Antibody variants against a STAS domain protein

The target, an anti-sigma-factor antagonist (STAS) domain protein from Piscirickettsiaceae: MSLTSRVTEDAVNIYVEGNFDIGCYDEFNKALNDNLNTSSKFVIDLSKTTYMDSSALGMMLLLREKLGGQSSKVEFINVNDSVMKILCDAKFDQLFTINP

The starting antibody Fv: VH: EVQLVQSGAEVKKPGESLKISCKGSGYTFTDFYIGWVRQMPGKGLEWMGIIDIRFSYARYSPSFQGQVTISADKSITTAYLQWSSLKASDTAMYYCARLSPLFLDGEIYWGQGTLVTVSS VL: DIVMTQTPLSSPVTLGQPASISCRSSQSLEDFLGDNLLSWLQQRPGQPPRLLIYKASTRFSGVPDRFSGSGAGTDFTLKISRVEAEDVGVYYCMQLMSLPFTFGGGTKVEIK

Predicted starting complex, target first:
Amino acid sequence: MSLTSRVTEDAVNIYVEGNFDIGCYDEFNKALNDNLNTSSKFVIDLSKTTYMDSSALGMMLLLREKLGGQSSKVEFINVNDSVMKILCDAKFDQLFTINP
Amino acid sequence: EVQLVQSGAEVKKPGESLKISCKGSGYTFTDFYIGWVRQMPGKGLEWMGIIDIRFSYARYSPSFQGQVTISADKSITTAYLQWSSLKASDTAMYYCARLSPLFLDGEIYWGQGTLVTVSS
Amino acid sequence: DIVMTQTPLSSPVTLGQPASISCRSSQSLEDFLGDNLLSWLQQRPGQPPRLLIYKASTRFSGVPDRFSGSGAGTDFTLKISRVEAEDVGVYYCMQLMSLPFTFGGGTKVEIK
Repeated sequence: MSLTSRVTEDAVNIYVEGNFDIGCYDEFNKALNDNLNTSSKFVIDLSKTTYMDSSALGMMLLLREKLGGQSSKVEFINVNDSVMKILCDAKFDQLFTINP
Repeated sequence: EVQLVQSGAEVKKPGESLKISCKGSGYTFTDFYIGWVRQMPGKGLEWMGIIDIRFSYARYSPSFQGQVTISADKSITTAYLQWSSLKASDTAMYYCARLSPLFLDGEIYWGQGTLVTVSS
Repeated sequence: DIVMTQTPLSSPVTLGQPASISCRSSQSLEDFLGDNLLSWLQQRPGQPPRLLIYKASTRFSGVPDRFSGSGAGTDFTLKISRVEAEDVGVYYCMQLMSLPFTFGGGTKVEIK
């Protein structure tokens, strides 16, 4: 599995391949340290993500809070059916923009 | 009060299977991880792996990948560590530990340990 | 893997005197929130590990105030201001930044 980031004109894009879990935290932390001040918008591309766990949900909530809570711009894209269920069960559709 | 109660000591022969348990109480079992730690006789602590109870999803340290299975039964608030074929080098004390996701509260609670002895 | 180097290996201490234990990590343990993901554990003879300090400097509930943690980044210290007989045991630092989680090699505190 891996977590990588790429800055585009509009956003910091985070890509997670495989399982999005606690093993991603070090890479997530490095991506945020490099990019928190480069854009106000984060796009989490889940096209190669097979699963998310409790720590992945926690990482997104911490990012949301760090970016200003309700005013934050964090979006999920390319979400498969199993990951969508995880996100919706956690009420992330009420906290984030989710584009399957 | 948070408690982790582990199964009793085991004496086994090489090649036998074994499943030891860690029963959690005093908290919502599915909100936390259970980790497993090995301590070989006279040695320090080694991380073996961790399971997200809510999703029944385990991650292993590289040196234990393929050597053990970590699992849980939510209905009886119990996590397990399992070997399909024990080796003499598996002789050790095994601890379970409760951790929150991302360690948000920072707290770690430890089981009392299970001594596993593997000898001919 | 993050390597945790702990010194000294053994710390014989006169009862009532201070003890100081050092832990160094091979990479920074500071996360993007400013927390240092370093814990200190105590293992008394014949007992399981017990959490003393988390996030480098926060005492766990019920831990006496003679235990204190300090440091940031890659360098951390556990101090016992006045060693008591019940403090005999092995102390470990533990990093919680990256899997696999790793421990220092341990420091044995004993009364001389």

The site takes in helical residues, including I22, Y25, D26, S54, S55 and L62, and loop residues such as N19, D21, Y51 and D53. Target residues have no prefix, while H: and L: mark the antibody's heavy and light chains, each numbered sequentially. All structures and rankings here are predictions, untested by experiment.

1. What happens when H:R54->G and H:R59->A remove two arginines from CDR-H2? Result: the variant ranks worse than the start and is set aside. H:R54 only grazes S54, whereas H:R59 lies against D21 and forms a salt bridge with it. Neither replacement keeps a steady contact. The lost bridge is the likelier cause, though the pair cannot separate the two substitutions.

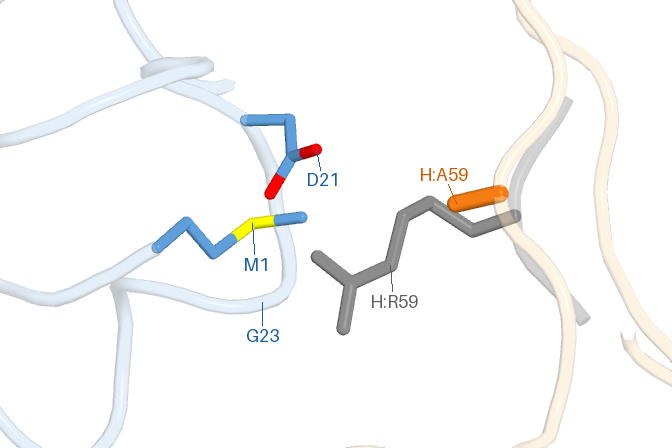
H:R59->A near M1, D21 and G23, with the old side chain gray, the new one orange and target residues blue. In every panel, a dashed line is a polar contact in that particular model; some don't hold up in repeat predictions, and the text doesn't count them.

2. How do two aromatic substitutions, H:L104->F in CDR-H3 and L:D31->Y in CDR-L1, fare together? Result: they score far below the start. Originally H:L104 rests on L62 and L:D31 hydrogen-bonds to Y25. The variant cannot be placed reliably on the target, so its contacts offer no explanation. Crowding by either ring is only a possibility.

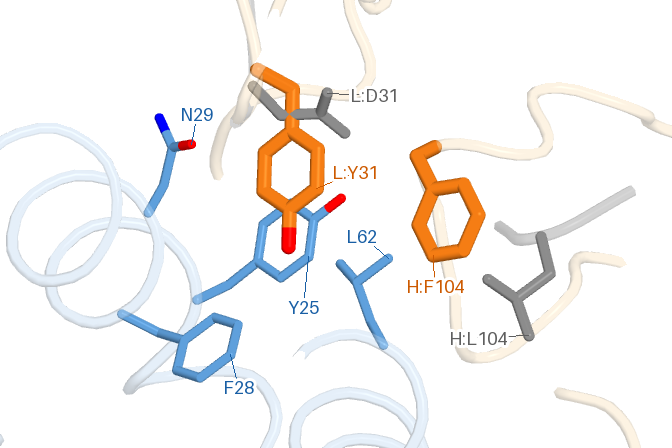
L:D31->Y and H:L104->F with Y25, F28, N29 and L62.

3. What about H:Y33->F in CDR-H1 with H:F103->P in CDR-H3? Result: the predicted effect is positive, making this the best design so far. Without its hydroxyl, H:F33 gives up hydrogen bonds to D53 and S55 and sits against I22, S54 and S55. H:P103 meets Y25, where the phenylalanine met I22. Elsewhere, H:I50 gains contact with I22, H:F55 with L57 and H:P101 with S55. The loops may fit more closely, but neither substitution can take the credit alone.

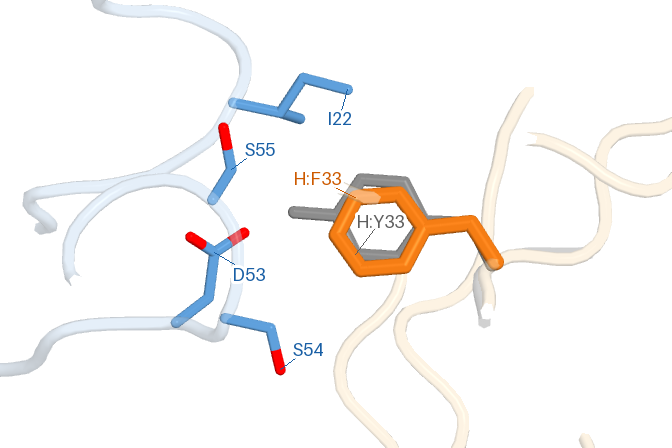
H:Y33->F beside I22, D53, S54 and S55.

4. What does a charge in CDR-H3 do, as in H:L102->D? Result: it ranks worse than variant 3 and is dropped. Leucine covers G58 and L62, while aspartate scarcely reaches L62. The backbone hydrogen bond from H:P101 to S55 also goes, although H:R54 gains a bond to S54. This nonpolar patch probably offers a carboxylate little in return for shedding water.

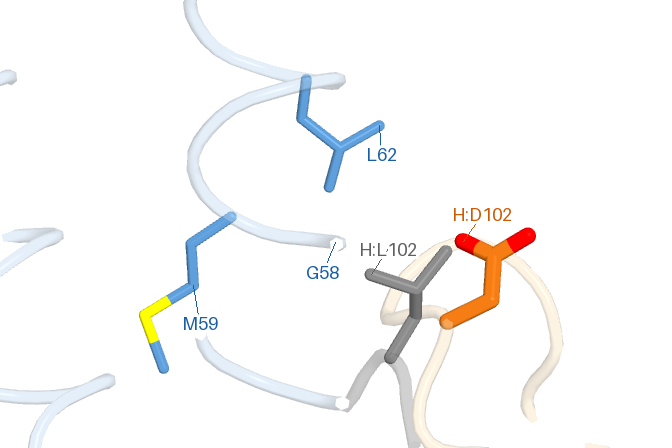
H:L102->D near G58, M59 and L62.

5. Does shortening an acidic side chain in CDR-L1, L:E30->D, matter? Result: the ranking is about the same, and variant 3 stays. Both residues hydrogen-bond to N29 through the backbone, which plausibly makes side-chain length unimportant.

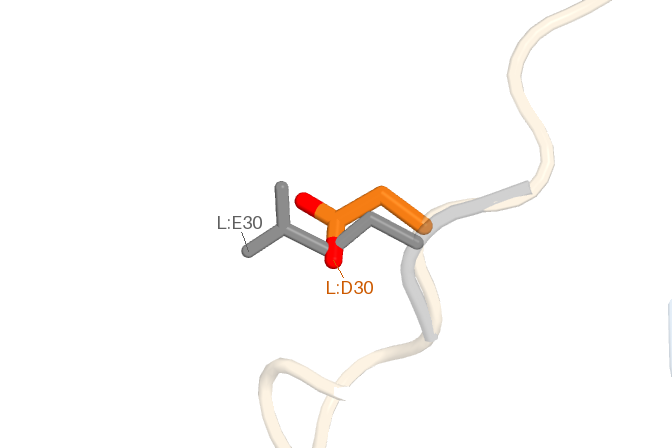
L:E30->D, with no target residue near enough to draw.

6. What follows from enlarging a CDR-L1 ring with L:F32->W? Result: this scores above variant 3 and is carried forward. Phenylalanine lies among Y25, F28, L32, L36, L62, L63 and K66. Tryptophan occupies the same largely hydrophobic pocket, adds packing against N29 and exchanges packing on Y25 for a hydrogen bond. In this design, those gains may outweigh the lost contacts of H:I50 with I22, H:P101 with S55 and L:E30 with N29.

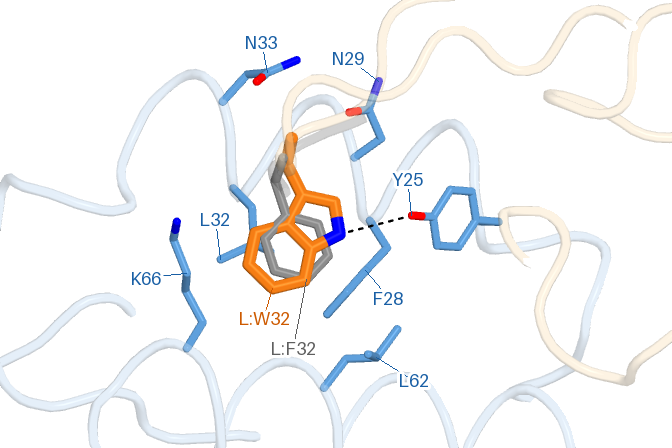
L:F32->W among Y25, F28, N29, L32, L62 and K66.

7. How does H:I50->Y in CDR-H2 combine with L:Q27->S in CDR-L1? Result: the predicted effect is negative, so variant 6 remains the best design so far. H:Y50 leans on I22 and hydrogen-bonds to D53, but L:S27 loses glutamine's bond to D26. H:F33 also parts from S54 and S55, while H:F55 picks up I86 and L:W32 packs against Y25. The cost could come from the shorter serine or from tyrosine disturbing its neighbors.

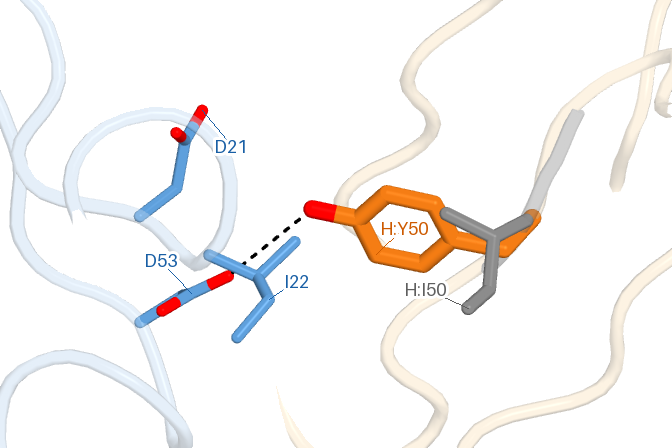
H:I50->Y with D21, I22 and D53.

8. What if L:D31->R reverses a charge in CDR-L1? Result: the variant ranks far worse than variant 6. Aspartate touches Y25 and hydrogen-bonds to it, whereas arginine merely brushes N29, N33 and L62. Y25 also loses its bond to L:W32 and its contact with L:M97, and H:R59 no longer packs against D21. A short acceptor here seems to organize the surrounding interface, which would also fit variant 2.

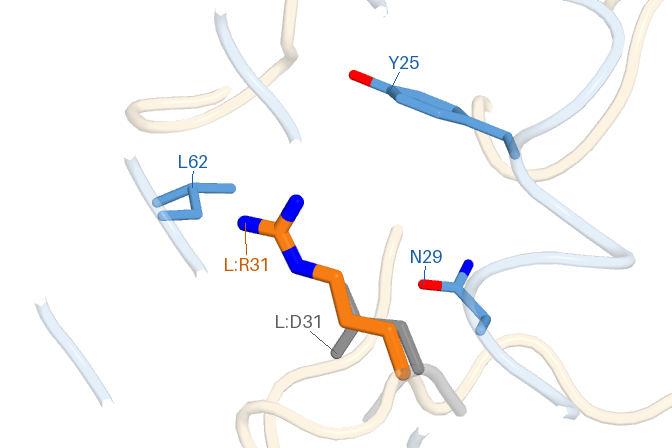
L:D31->R near Y25, N29 and L62.

9. Is one basic residue like another in CDR-H2, as in H:R54->K? Result: the predicted effect is roughly neutral, and arginine is retained. Either side chain only skims S54, so little seems to be at stake. An added contact between H:F55 and I86 brings no clear benefit.

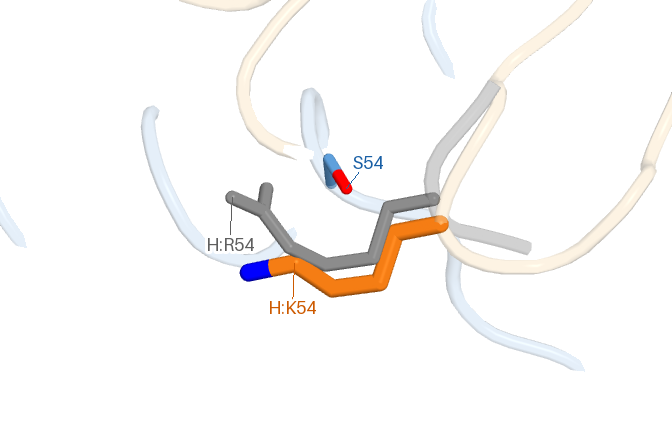
H:R54->K beside S54.

10. Where do H:Y57->V in CDR-H2 and L:L33->D in CDR-L1 leave the design? Result: it scores far below variant 6. Valine still touches Y51 but loses tyrosine's packing and hydrogen bonds with N19 and D21. L:D33 forms a salt bridge to K66, which leucine simply rested against. Packing of H:R59 on D21 and L:M97 on D26 disappears, as does the L:W32 bond to Y25. Losing the tyrosine is a plausible cause, though the aspartate may contribute despite its bridge.

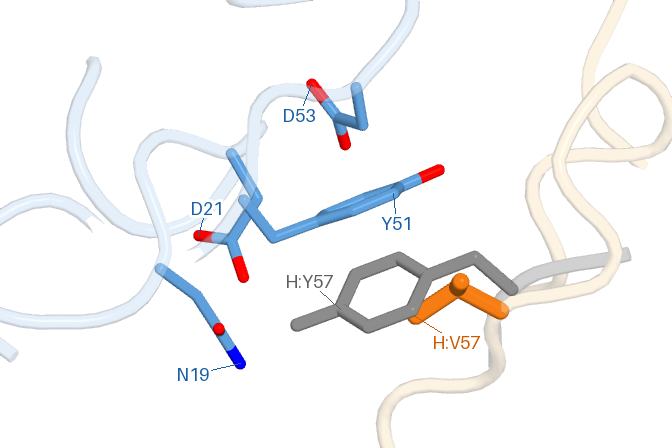
H:Y57->V with N19, D21, Y51 and D53.

11. What comes of H:R59->D on its own? Result: the predicted effect is strongly negative, and variant 6 stands. The salt bridge and packing with D21 vanish, leaving this position without a lasting contact. Aspartate probably repels D21 as well. Taken with variant 1, this suggests a preference for positive charge here.

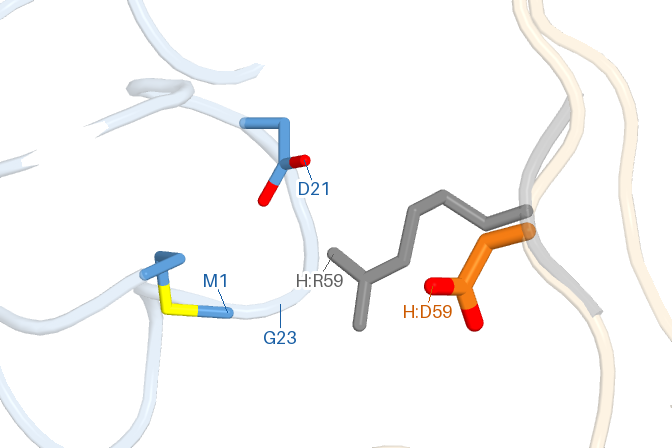
H:R59->D near M1, D21 and G23.

12. How does CDR-H3 respond to a polar amide, H:L104->N? Result: the variant ranks better than variant 6 and becomes the best design so far. Leucine touches Y25 and L62, but asparagine keeps only L62. Meanwhile H:P103 reaches M59 and L:W32 settles against Y25. A slightly smaller residue may leave its neighbors room, a reading consistent with the bulky phenylalanine in variant 2.

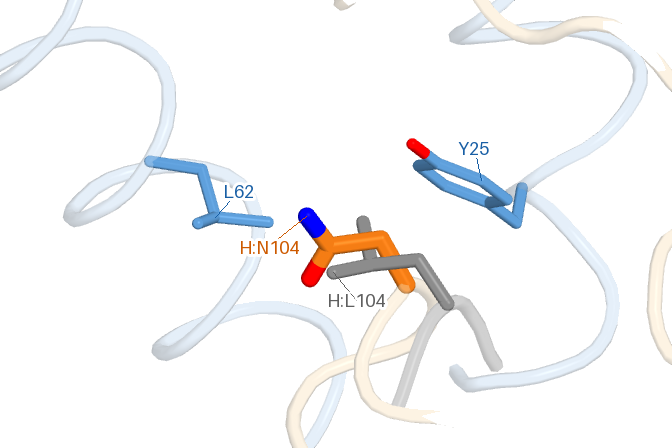
H:L104->N beside Y25 and L62.

13. What do H:F55->W and H:R59->K do together in CDR-H2? Result: they rank about level with variant 12 and are not kept. Tryptophan holds on to D53 and I86, loses Y51 and L57, and hydrogen-bonds to S54 instead of packing there. Lysine preserves the salt bridge to D21, supporting the idea that the charge matters more than which residue supplies it.

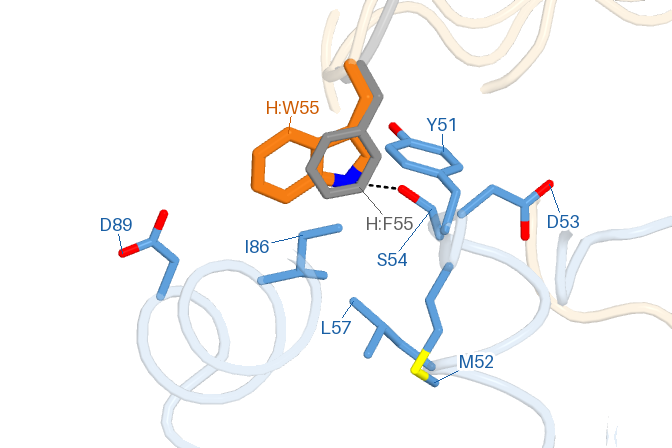
H:F55->W among Y51, D53, S54, L57 and I86.

14. What if L:W32->F now restores the original ring? Result: the ranking hardly moves from variant 12, and tryptophan stays. Phenylalanine lacks the hydrogen bond to Y25 and the packing on N29 and N33, yet fills much the same pocket. The advantage of tryptophan in variant 6 may therefore depend on its surroundings, since H:N104 is now present. The contacts do not settle why.

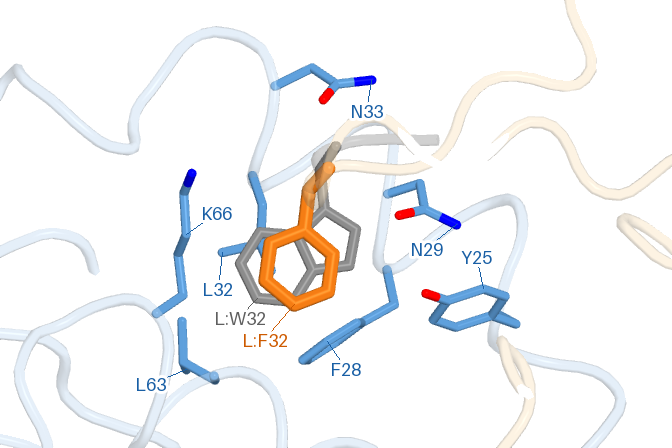
L:W32->F among Y25, F28, N29, L32, L63 and K66.

15. What does a large aromatic do in CDR-H3, with H:L102->W? Result: it scores about even with variant 12, so leucine remains. Tryptophan keeps G58 and L62 and extends to L61, while H:P103 trades M59 for L62. Alongside variant 4, this suggests that nonpolar character counts for more than size here.

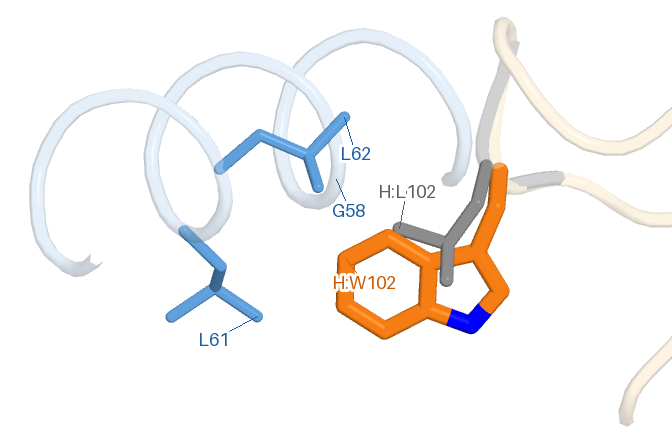
H:L102->W with G58, L61 and L62.

The best design overall is variant 12, carrying H:Y33->F, H:F103->P, H:L104->N and L:F32->W. It ranks far better than the start, and its interface is predicted with confidence.

Its sequence: VH: EVQLVQSGAEVKKPGESLKISCKGSGYTFTDFFIGWVRQMPGKGLEWMGIIDIRFSYARYSPSFQGQVTISADKSITTAYLQWSSLKASDTAMYYCARLSPLPNDGEIYWGQGTLVTVSS VL: DIVMTQTPLSSPVTLGQPASISCRSSQSLEDWLGDNLLSWLQQRPGQPPRLLIYKASTRFSGVPDRFSGSGAGTDFTLKISRVEAEDVGVYYCMQLMSLPFTFGGGTKVEIK

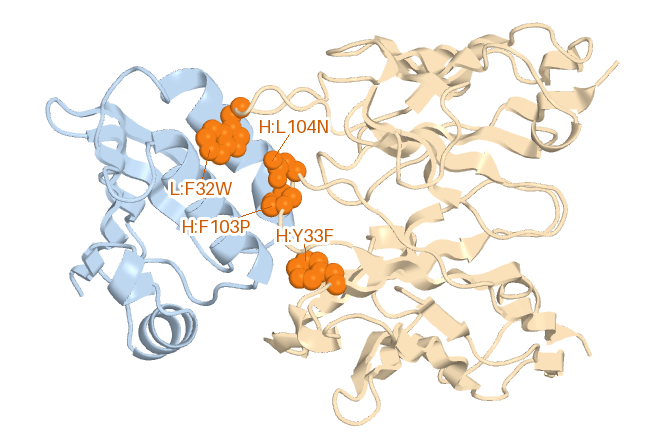
The final complex, with the target pale blue, the binder pale orange and side chains that differ from the start as orange spheres.

What, then, does this target want? The predictions most clearly favor a positive side chain at H:59 facing D21 and a short hydrogen-bond acceptor, aspartate, at L:31 facing Y25. They favor an aromatic at L:32 in the pocket around F28, L32 and L63, and a hydrophobic residue at H:102 over G58 and L62. At H:104, asparagine is preferred to leucine. Evidence from paired substitutions is less certain, but supports H:F33 together with H:P103, and keeping H:Y57 against N19 and D21 and L:Q27 against D26.

The predictions argue against aspartate at H:59 or H:102, arginine at L:31, and possibly bulky rings at L:31, H:50 or H:104. They also discourage gaining a new hydrogen bond or salt bridge at the expense of the existing contacts around D21, Y25 and D26.